Client: My target is a chorismate mutase from Spirochaetota, with this sequence: MPILKKLLDVRGAISFKEDNYSSIESAILKFFSVFFNKNKLKNANILSVIVVAPPSLKSCYPCSILRKNGFTFPCITVSDILVDGTPQNILRFLIRIKSHRKVEALYLEEAENLLRNIDKNNTES

My starting design is a 78-residue minibinder: GRRIFFLTDEKGNLNLMDPQSGKPLAKVAKKPKSAEEAIEAAKAYLKKKGIPAEIKSYDATQKSKDRLEVIIIVELLQ

Predicted complex (target, then binder):
Amino acid sequence: MPILKKLLDVRGAISFKEDNYSSIESAILKFFSVFFNKNKLKNANILSVIVVAPPSLKSCYPCSILRKNGFTFPCITVSDILVDGTPQNILRFLIRIKSHRKVEALYLEEAENLLRNIDKNNTES
Amino acid sequence: GRRIFFLTDEKGNLNLMDPQSGKPLAKVAKKPKSAEEAIEAAKAYLKKKGIPAEIKSYDATQKSKDRLEVIIIVELLQ
């Protein structure tokens, strides 16, 4: 019998250093490289991605960067809401995945602080 | 051109990365001590393999005294 793949929705985030193409591209490539390797995934396992960008982001569309780098999954970019104290240098991801393995969320760079706050408040995000 | 990239692993070694799986394809340099050293190793690797490419950007972060994290983004020339 074939191994049954499950439908999963997984969150992630990474910070970027500057609002420009190179910094956003570096962040995106690092995030997906680590995410795929950690979870033993490939591009083909991804059904769709929503990228949540800070409302201040002006330089580029993150999903265009993904397409330029050969990621073929459906992807849209949406603007986050502006809440006082929220860092404006974080890309967040909601990733729909088909996998036979458990898939873990990934929070990198300054976004690791989001993971710490999520654990404290559990269920907020 | 499509983009490829080099990234340091948890041991500090610079690897050519498969963007579609996140798996290292080749270890390119052992624990480069600077971004410049990592960039030169990436250039040497591309030259050795006959891959026409242009380095578009890089980023380096000192994670600890002994751990430098580097990502190098390269555009393939066709």
């Amino acid at each position: 019998m074939p191994i049954l793949k499950k439908l999963l929705d997984v969150r992630g985030a990474i910070s970027f250093k500057e609002d420009n193409y190179s910094s956003i591209e570096s962040a995106i490539l690092k995030f997906f490289s680590v995410f795929f390797n950690k979870n033993k995934l490939k591009n083909a396992n991804i059904l769709s991605v929503i990228v949540v960008a800070p409302p201040s982001l002006k330089s580029c569309y993150p999903c265009s960067i993904l397409r330029k780098n050969g990621f073929t999954f459906p992807c849209i970019t949406v603007s986050d809401i502006l809440v006082d104290g929220t860092p404006q240098n974080i890309l967040r991801f909601l990733i729909r995945i088909k996998s036979h393995r458990k898939v873990e969320a990934l929070y990198l760079e300054e976004a690791e602080n989001l993971l710490r706050n999520i654990d404290k408040n559990n269920t907020e995000s | 051109g499509r983009r490829i990239f080099f990234l340091t692993d948890e041991k500090g070694n610079l690897n050519l990365m498969d963007p579609q799986s996140g798996k290292p394809l080749a270890k390119v340099a052992k624990k480069p001590k600077s971004a410049e050293e990592a960039i030169e190793a990436a250039k040497a690797y591309l030259k050795k393999k006959g891959i026409p490419a242009e380095i578009k950007s890089y980023d380096a972060t000192q994670k600890s005294k002994d751990r430098l994290e580097v990502i190098i983004i390269v555009e393939l020339l066709q």

How does it sit?

Consultant: The structures and outcomes here are all computed, not measured. The binder lays its strands against a largely helical face of the target. Binder F5, I71 and I73 together cover target E25, S26, L29 and S33. Around them, binder R3, D59, K63 and E69 form salt bridges with target E25, K17, E109 and K30, respectively. In a loop, binder Q20 hydrogen-bonds to target N43.

Client: Is the mutant with binder substitutions R3→L and E75→A predicted to be deleterious to binding?

Consultant: Yes, severely so, and no reliable pose emerges. Binder R3 pairs with target E25, which leucine cannot do, while binder E75 has no consistent partner. The lost salt bridge is a plausible cause, but the substitutions are not separated. The starting design remains the running best.

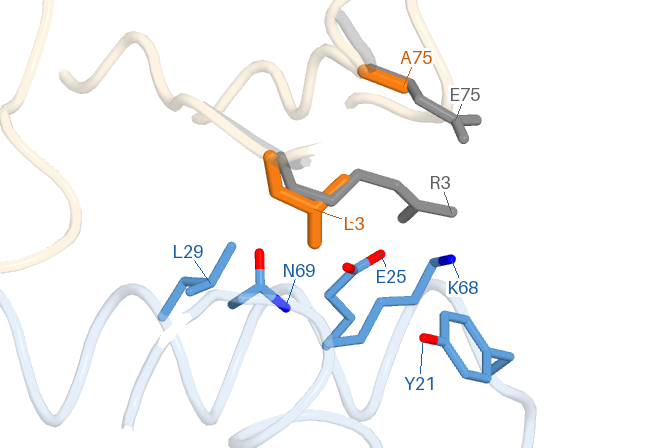
R3→L and E75→A overlaid on the earlier pose near target E25 and K68, with old side chains gray, new ones orange and target residues blue. The close-ups each come from a single predicted structure, whose polar contacts are dashed; some don't hold up in repeat predictions, and the text doesn't count them.

Client: Would swapping the running best for the L7→F mutant improve our hit?

Consultant: Yes, it is a predicted improvement. On the binder's first strand, L7 only grazes target S33, whereas phenylalanine rests against target K30. Binder D59 also gains a salt bridge to that lysine. The larger ring probably reaches the helix better, and a lysine's hydrocarbon stem offers it a suitable surface. F7 is carried forward.

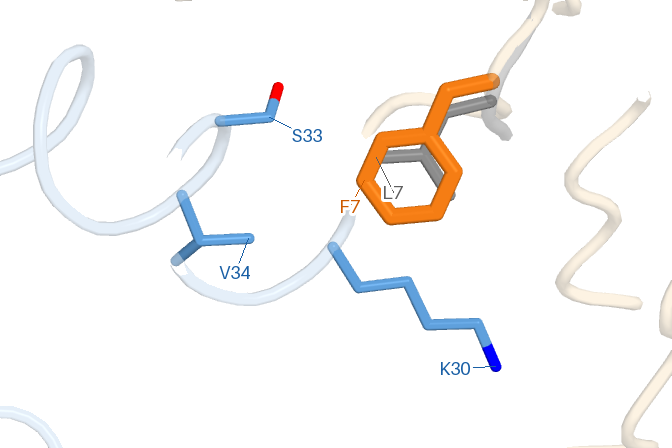
L7→F beside target K30, S33 and V34.

Client: Would a mutant with G22→E and I73→V bind better or worse than the running best?

Consultant: Better, by prediction. Binder loop residue G22 hardly meets the target, but glutamate lies against target K40 and K42, whose positive charges should suit it. On the binder's fifth strand, V73 keeps target E25 and gives up L29. Meanwhile, binder R3 gains a backbone hydrogen bond with target K68, and binder F5 trades target S33 for F71. This mutant alone cannot apportion the credit, and both substitutions join the running best.

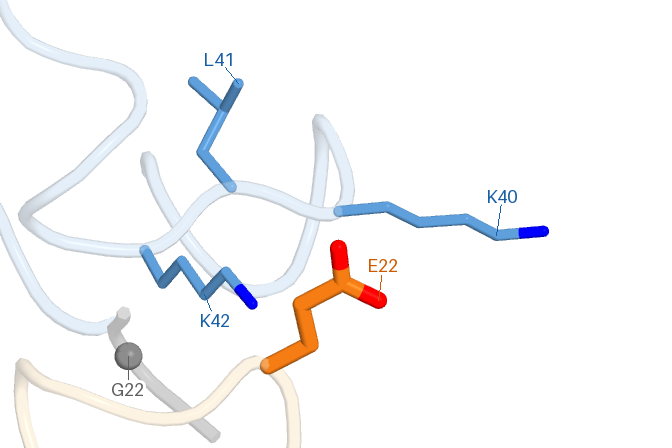
G22→E near target K40, L41 and K42, with the old binder overlaid on the new pose.

Client: Is binding preserved in a mutant with P19→A and A60→S?

Consultant: No, predicted binding is greatly reduced. Binder P19 nestles against target G70 and F71 and makes a backbone hydrogen bond with N43. Alanine retains only F71. Binder S60 gains a backbone hydrogen bond to target K17, but the recent contacts of binder R3 and F5 disappear. Proline's rigid ring may hold the loop in shape, though serine could share the blame. Neither is kept.

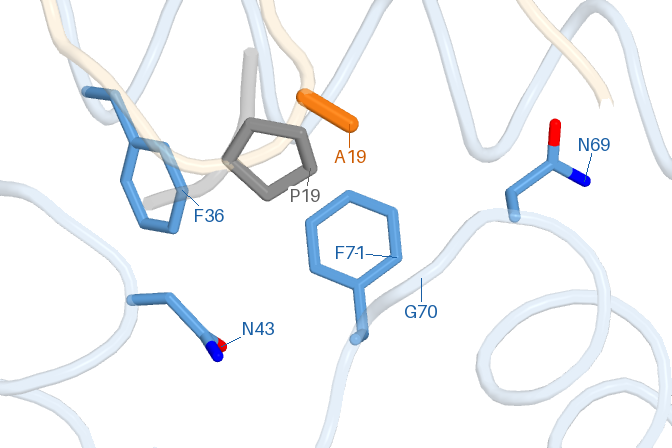
P19→A near target N43, G70 and F71.

Client: If the running best acquires V73→I alone, which direction would binding move?

Consultant: Downward, the prediction says. Isoleucine touches target L29 again as well as E25, yet binder R3 loses its backbone bond to target K68, and binder F5 leaves target F71. In this setting, the extra carbon may keep the neighboring strand from settling. That suggests valine contributes to the earlier gain, and V73 stays.

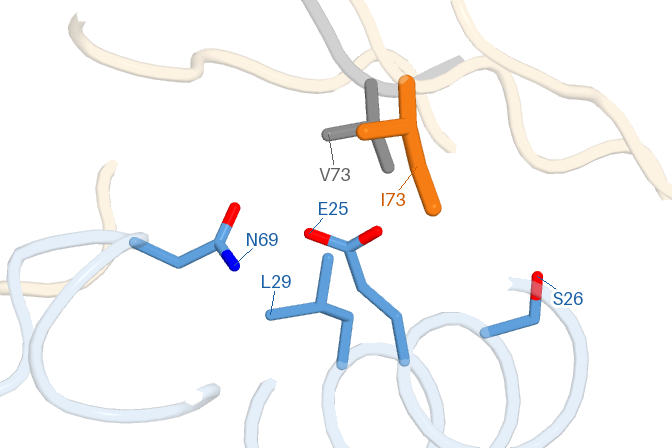
V73→I beside target E25, S26 and L29.

Client: Would a mutant combining K63→Y with V73→I hurt the binder's grip?

Consultant: Yes, it is expected to weaken binding sharply. Binder Y63 replaces a salt bridge to target E109 with a hydrogen bond. Binder I73 spreads over target E25, S26 and L29, and the same R3 and F5 contacts vanish from the binder. The drop exceeds that for isoleucine alone, so losing the positive charge at 63 probably adds to the cost. The running best is unchanged.

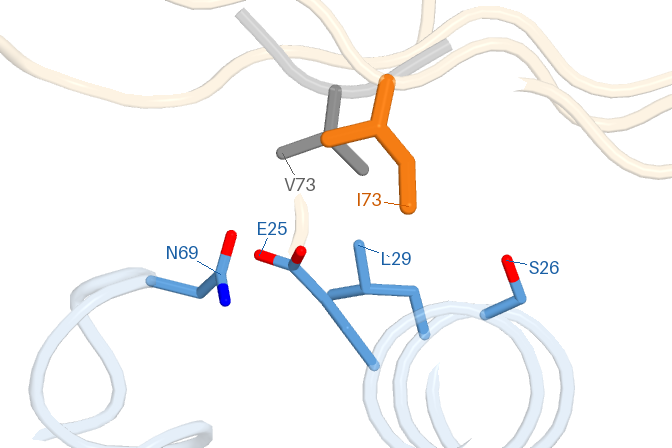
V73→I in the double mutant, beside target E25, S26 and L29.

Client: Is F7→I deleterious to binding?

Consultant: Yes, strongly deleterious in the prediction, with no trustworthy pose. In the running best, binder F7 spans target K30, S33 and V34. Isoleucine is also hydrophobic, but it is shorter and branches near the backbone, so it probably cannot cover that stretch of helix. F7 stays.

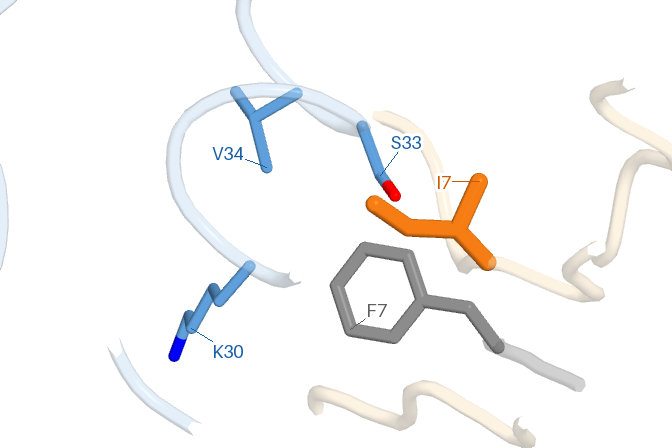
F7→I beside target K30, S33 and V34.

Client: Would swapping in the T61→Y mutant improve our hit?

Consultant: No, it is a major predicted setback, and the binder finds no dependable placement. On its fourth strand, T61 only brushes target K17 and K30. Tyrosine might crowd those lysines, but such slight contacts do not establish a cause. Threonine is retained.

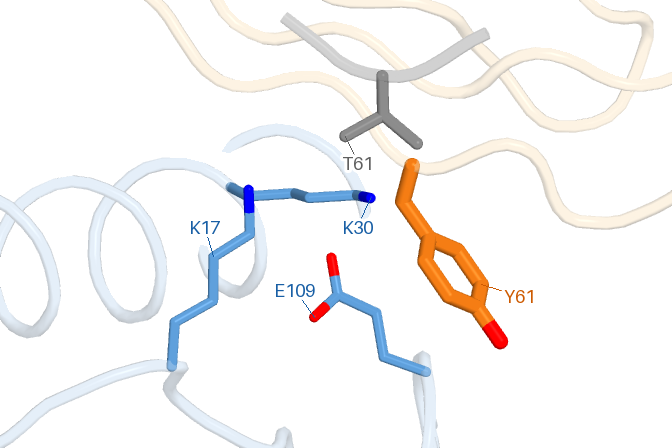
T61→Y near target K17, K30 and E109.

Client: Would a mutant with R2→E and T61→V bind better or worse?

Consultant: Much worse, by prediction, again without a clear pose. Binder R2 merely skims target K68, so the contacts explain little. Valine is about threonine's size, so bulk is an unlikely cause here. Both replacements at 61 remove its small polar side chain, which may matter, but the charge reversal at 2 could also be responsible. Both are dropped.

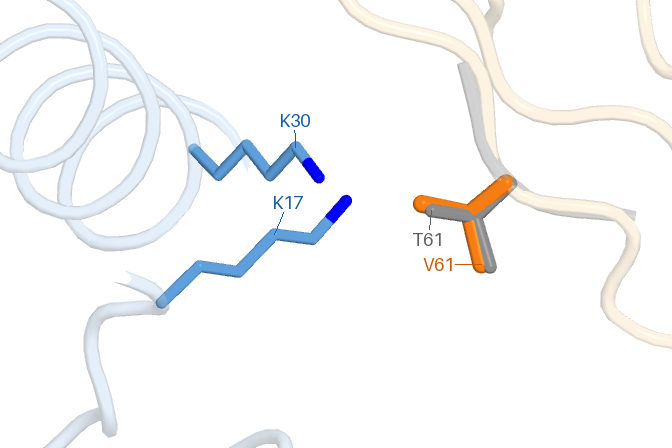
T61→V overlaid on the earlier pose near target K17 and K30.

Client: Is binding preserved in a mutant with D59→A and K63→R?

Consultant: No, modelled binding falls steeply and the pose becomes uncertain. Binder D59 forms salt bridges with target K17 and K30, which alanine cannot replace. Arginine keeps the charge that binder K63 offers target E109, although its shape differs. Losing the aspartate seems the likelier cause, but is not isolated. The running best stands.

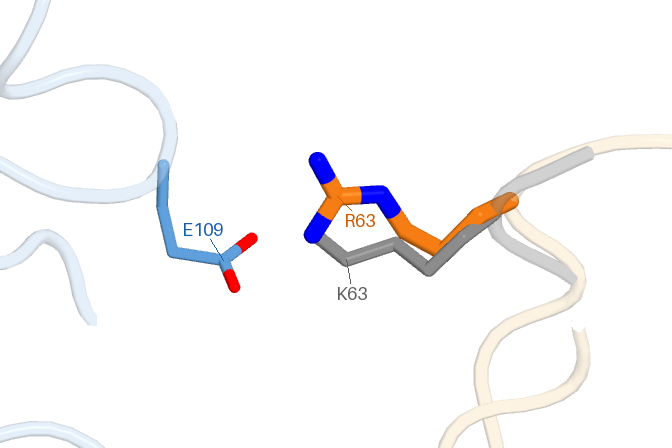
K63→R overlaid on the earlier pose near target E109.

Client: If the running best acquires P19→K and E22→A, where would binding move?

Consultant: Far downward, most likely, going by the prediction. Binder K19 contacts target N69 and abandons proline's partners, target N43, G70 and F71. Binder A22 lies against target S33, F36 and N37 instead of K40 and K42. The loop thus loses both its rigid ring and the acid facing those lysines, and either loss could matter. Neither substitution is kept.

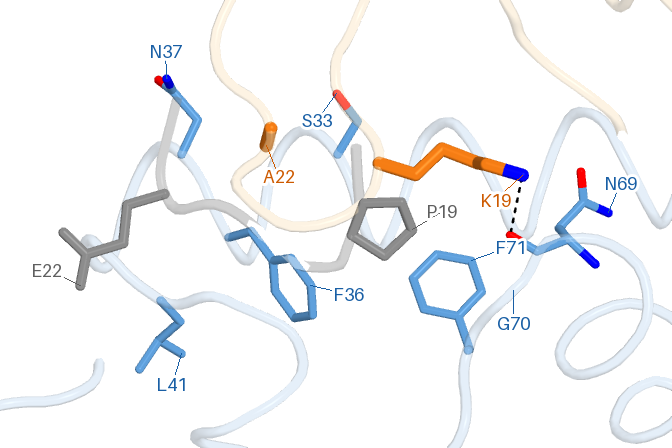
P19→K and E22→A near target S33, F36, N37, N69, G70 and F71.

Client: Would a mutant with E69→N and V73→I hurt the binder's grip?

Consultant: No, it is predicted to improve it. Binder E69 pairs with target K30 but also sits near the like charge of target E109. Neutral asparagine hydrogen-bonds to both, presumably relieving that repulsion. Binder I73 regains target L29, and the pose shifts. Binder F7 reaches target N37, binder T8 hydrogen-bonds to target K30, and binder E10 forms a salt bridge with target K38, while binder R3 leaves target K68.

Since V73→I alone is unfavorable, asparagine probably drives the gain, though it is not examined on its own here. Both substitutions enter the running best.

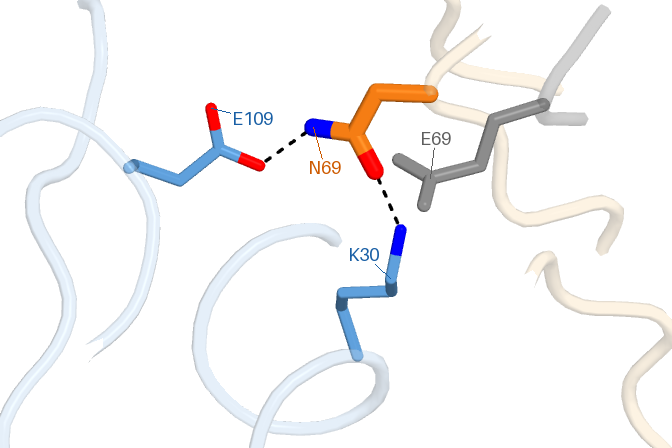
E69→N beside target K30 and E109.

Client: Is a mutant with F7→L and E22→G deleterious to binding?

Consultant: Yes, the predicted loss is large, and no credible pose remains. Binder F7 now covers target S33, V34 and N37, and binder E22 forms a salt bridge with target K42. Leucine offers less surface and glycine no charge, so binder N69 apparently cannot sustain the interface without these two. F7 and E22 stay.

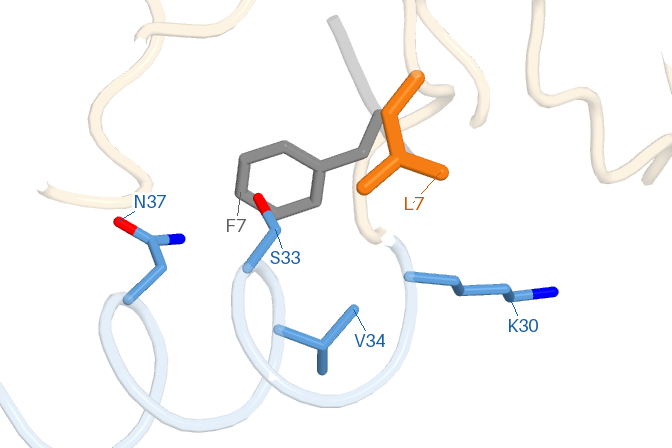
F7→L near target K30, S33, V34 and N37.

Client: Would swapping the running best for the V70→W mutant improve our hit?

Consultant: No, it is a predicted setback. Either side chain makes only glancing contact with target K30. Binder T61 and K63 pick up contacts, but binder T8, E10 and M17 lose theirs with target K30, L106 and F71, respectively. The bulky ring may act indirectly, by changing how the strands sit. V70 is retained.

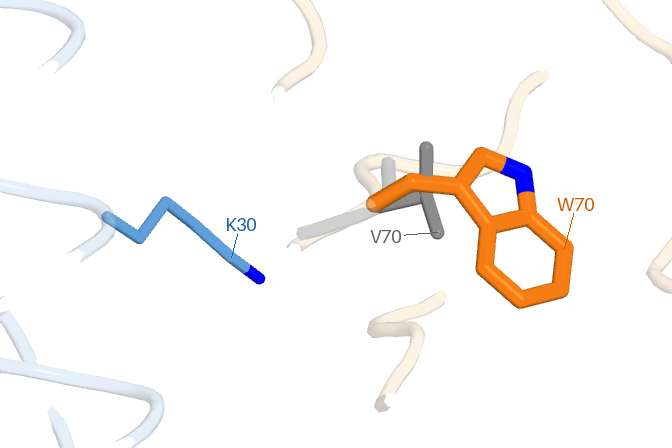
V70→W near target K30.

Client: Would a mutant with Q20→W and I71→V bind better or worse?

Consultant: Far worse, as modelled, with no convincing pose. Binder Q20 rests on target G70, where tryptophan may be too large. Binder I71 covers target S26, L29 and K30, and valine could leave a gap at that central spot. Their effects cannot be separated, and neither is adopted.

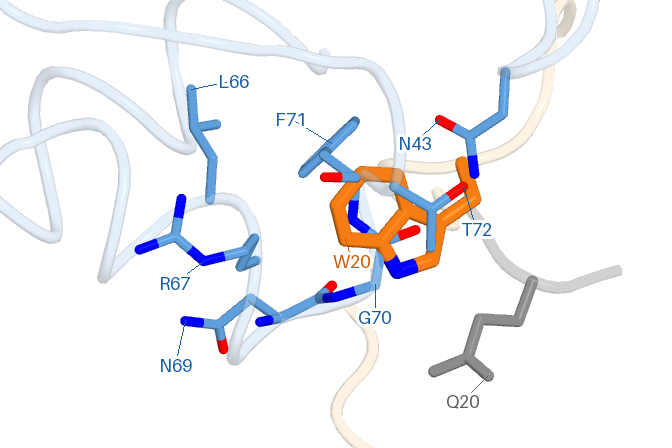
Q20→W overlaid on the earlier pose near target N43, G70 and F71.

Client: Is binding preserved in a mutant with F7→L and N69→E?

Consultant: No, it is expected to be much reduced. Binder L7 only grazes target K30 and S33, giving up the ring's broad coverage. Binder E69 restores the salt bridge to target K30 along with the unfavorable proximity to target E109. The pose shifts, binder F5 leaves target N69 and F71, and binder T8 loses its hydrogen bond. Both reversions plausibly contribute, and both are discarded.

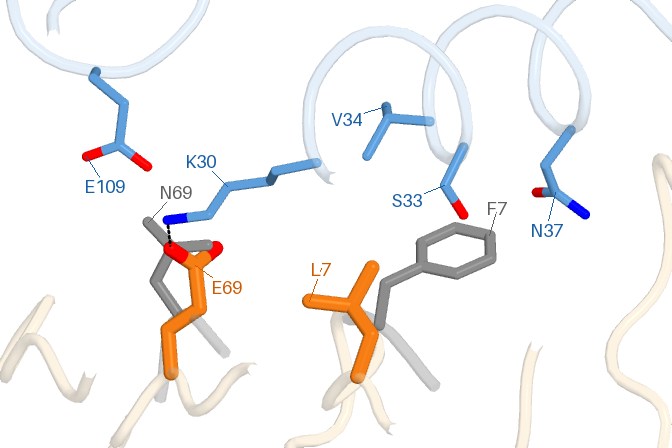
F7→L and N69→E near target K30, S33, V34, N37 and E109.

Client: Which design comes out best overall?

Consultant: The one carrying L7→F, G22→E and E69→N, with position 73 back at its original isoleucine. It is predicted to bind far better than the start, with a confidently modelled interface.

Its sequence is: GRRIFFFTDEKGNLNLMDPQSEKPLAKVAKKPKSAEEAIEAAKAYLKKKGIPAEIKSYDATQKSKDRLNVIIIVELLQ

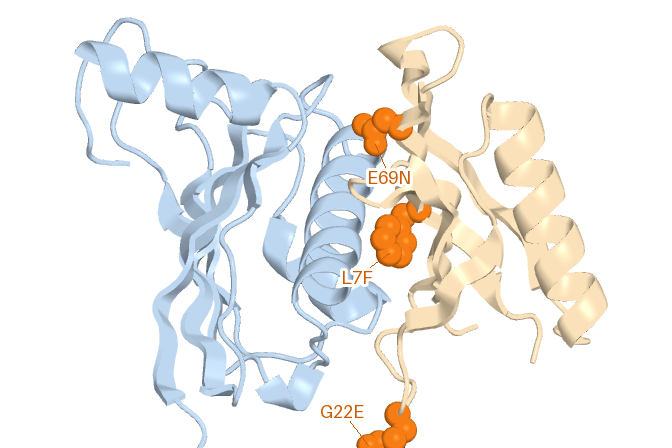
The final complex, with the target pale blue, the binder pale orange and side chains that differ from the start as orange spheres.

Client: What does this target want from a binder?

Consultant: The predictions favor hydrophobic coverage of its helical face, especially an aromatic ring at binder position 7 over target S33, V34 and N37. Binder F5, I71 and I73 surround target L29, while binder M17 and P19 join F5 against target F71. Position 73 depends on context: valine is preferred alongside binder E69, but isoleucine serves in the best design.

Around that core, they favor matched charges, with acids at binder 10, 22 and 59 facing target K38, K42 and K17, and bases at binder 3 and 63 facing target E25 and E109. Between the opposite charges of target K30 and E109, binder position 69 appears to want a neutral hydrogen-bonding side chain.

They argue against leucine or isoleucine at binder 7, tyrosine at 61 and tryptophan at 70. On the less certain evidence of paired substitutions, they also discourage an acid at 69, removing the peripheral salt bridges, replacing P19, or enlarging Q20 while trimming I71.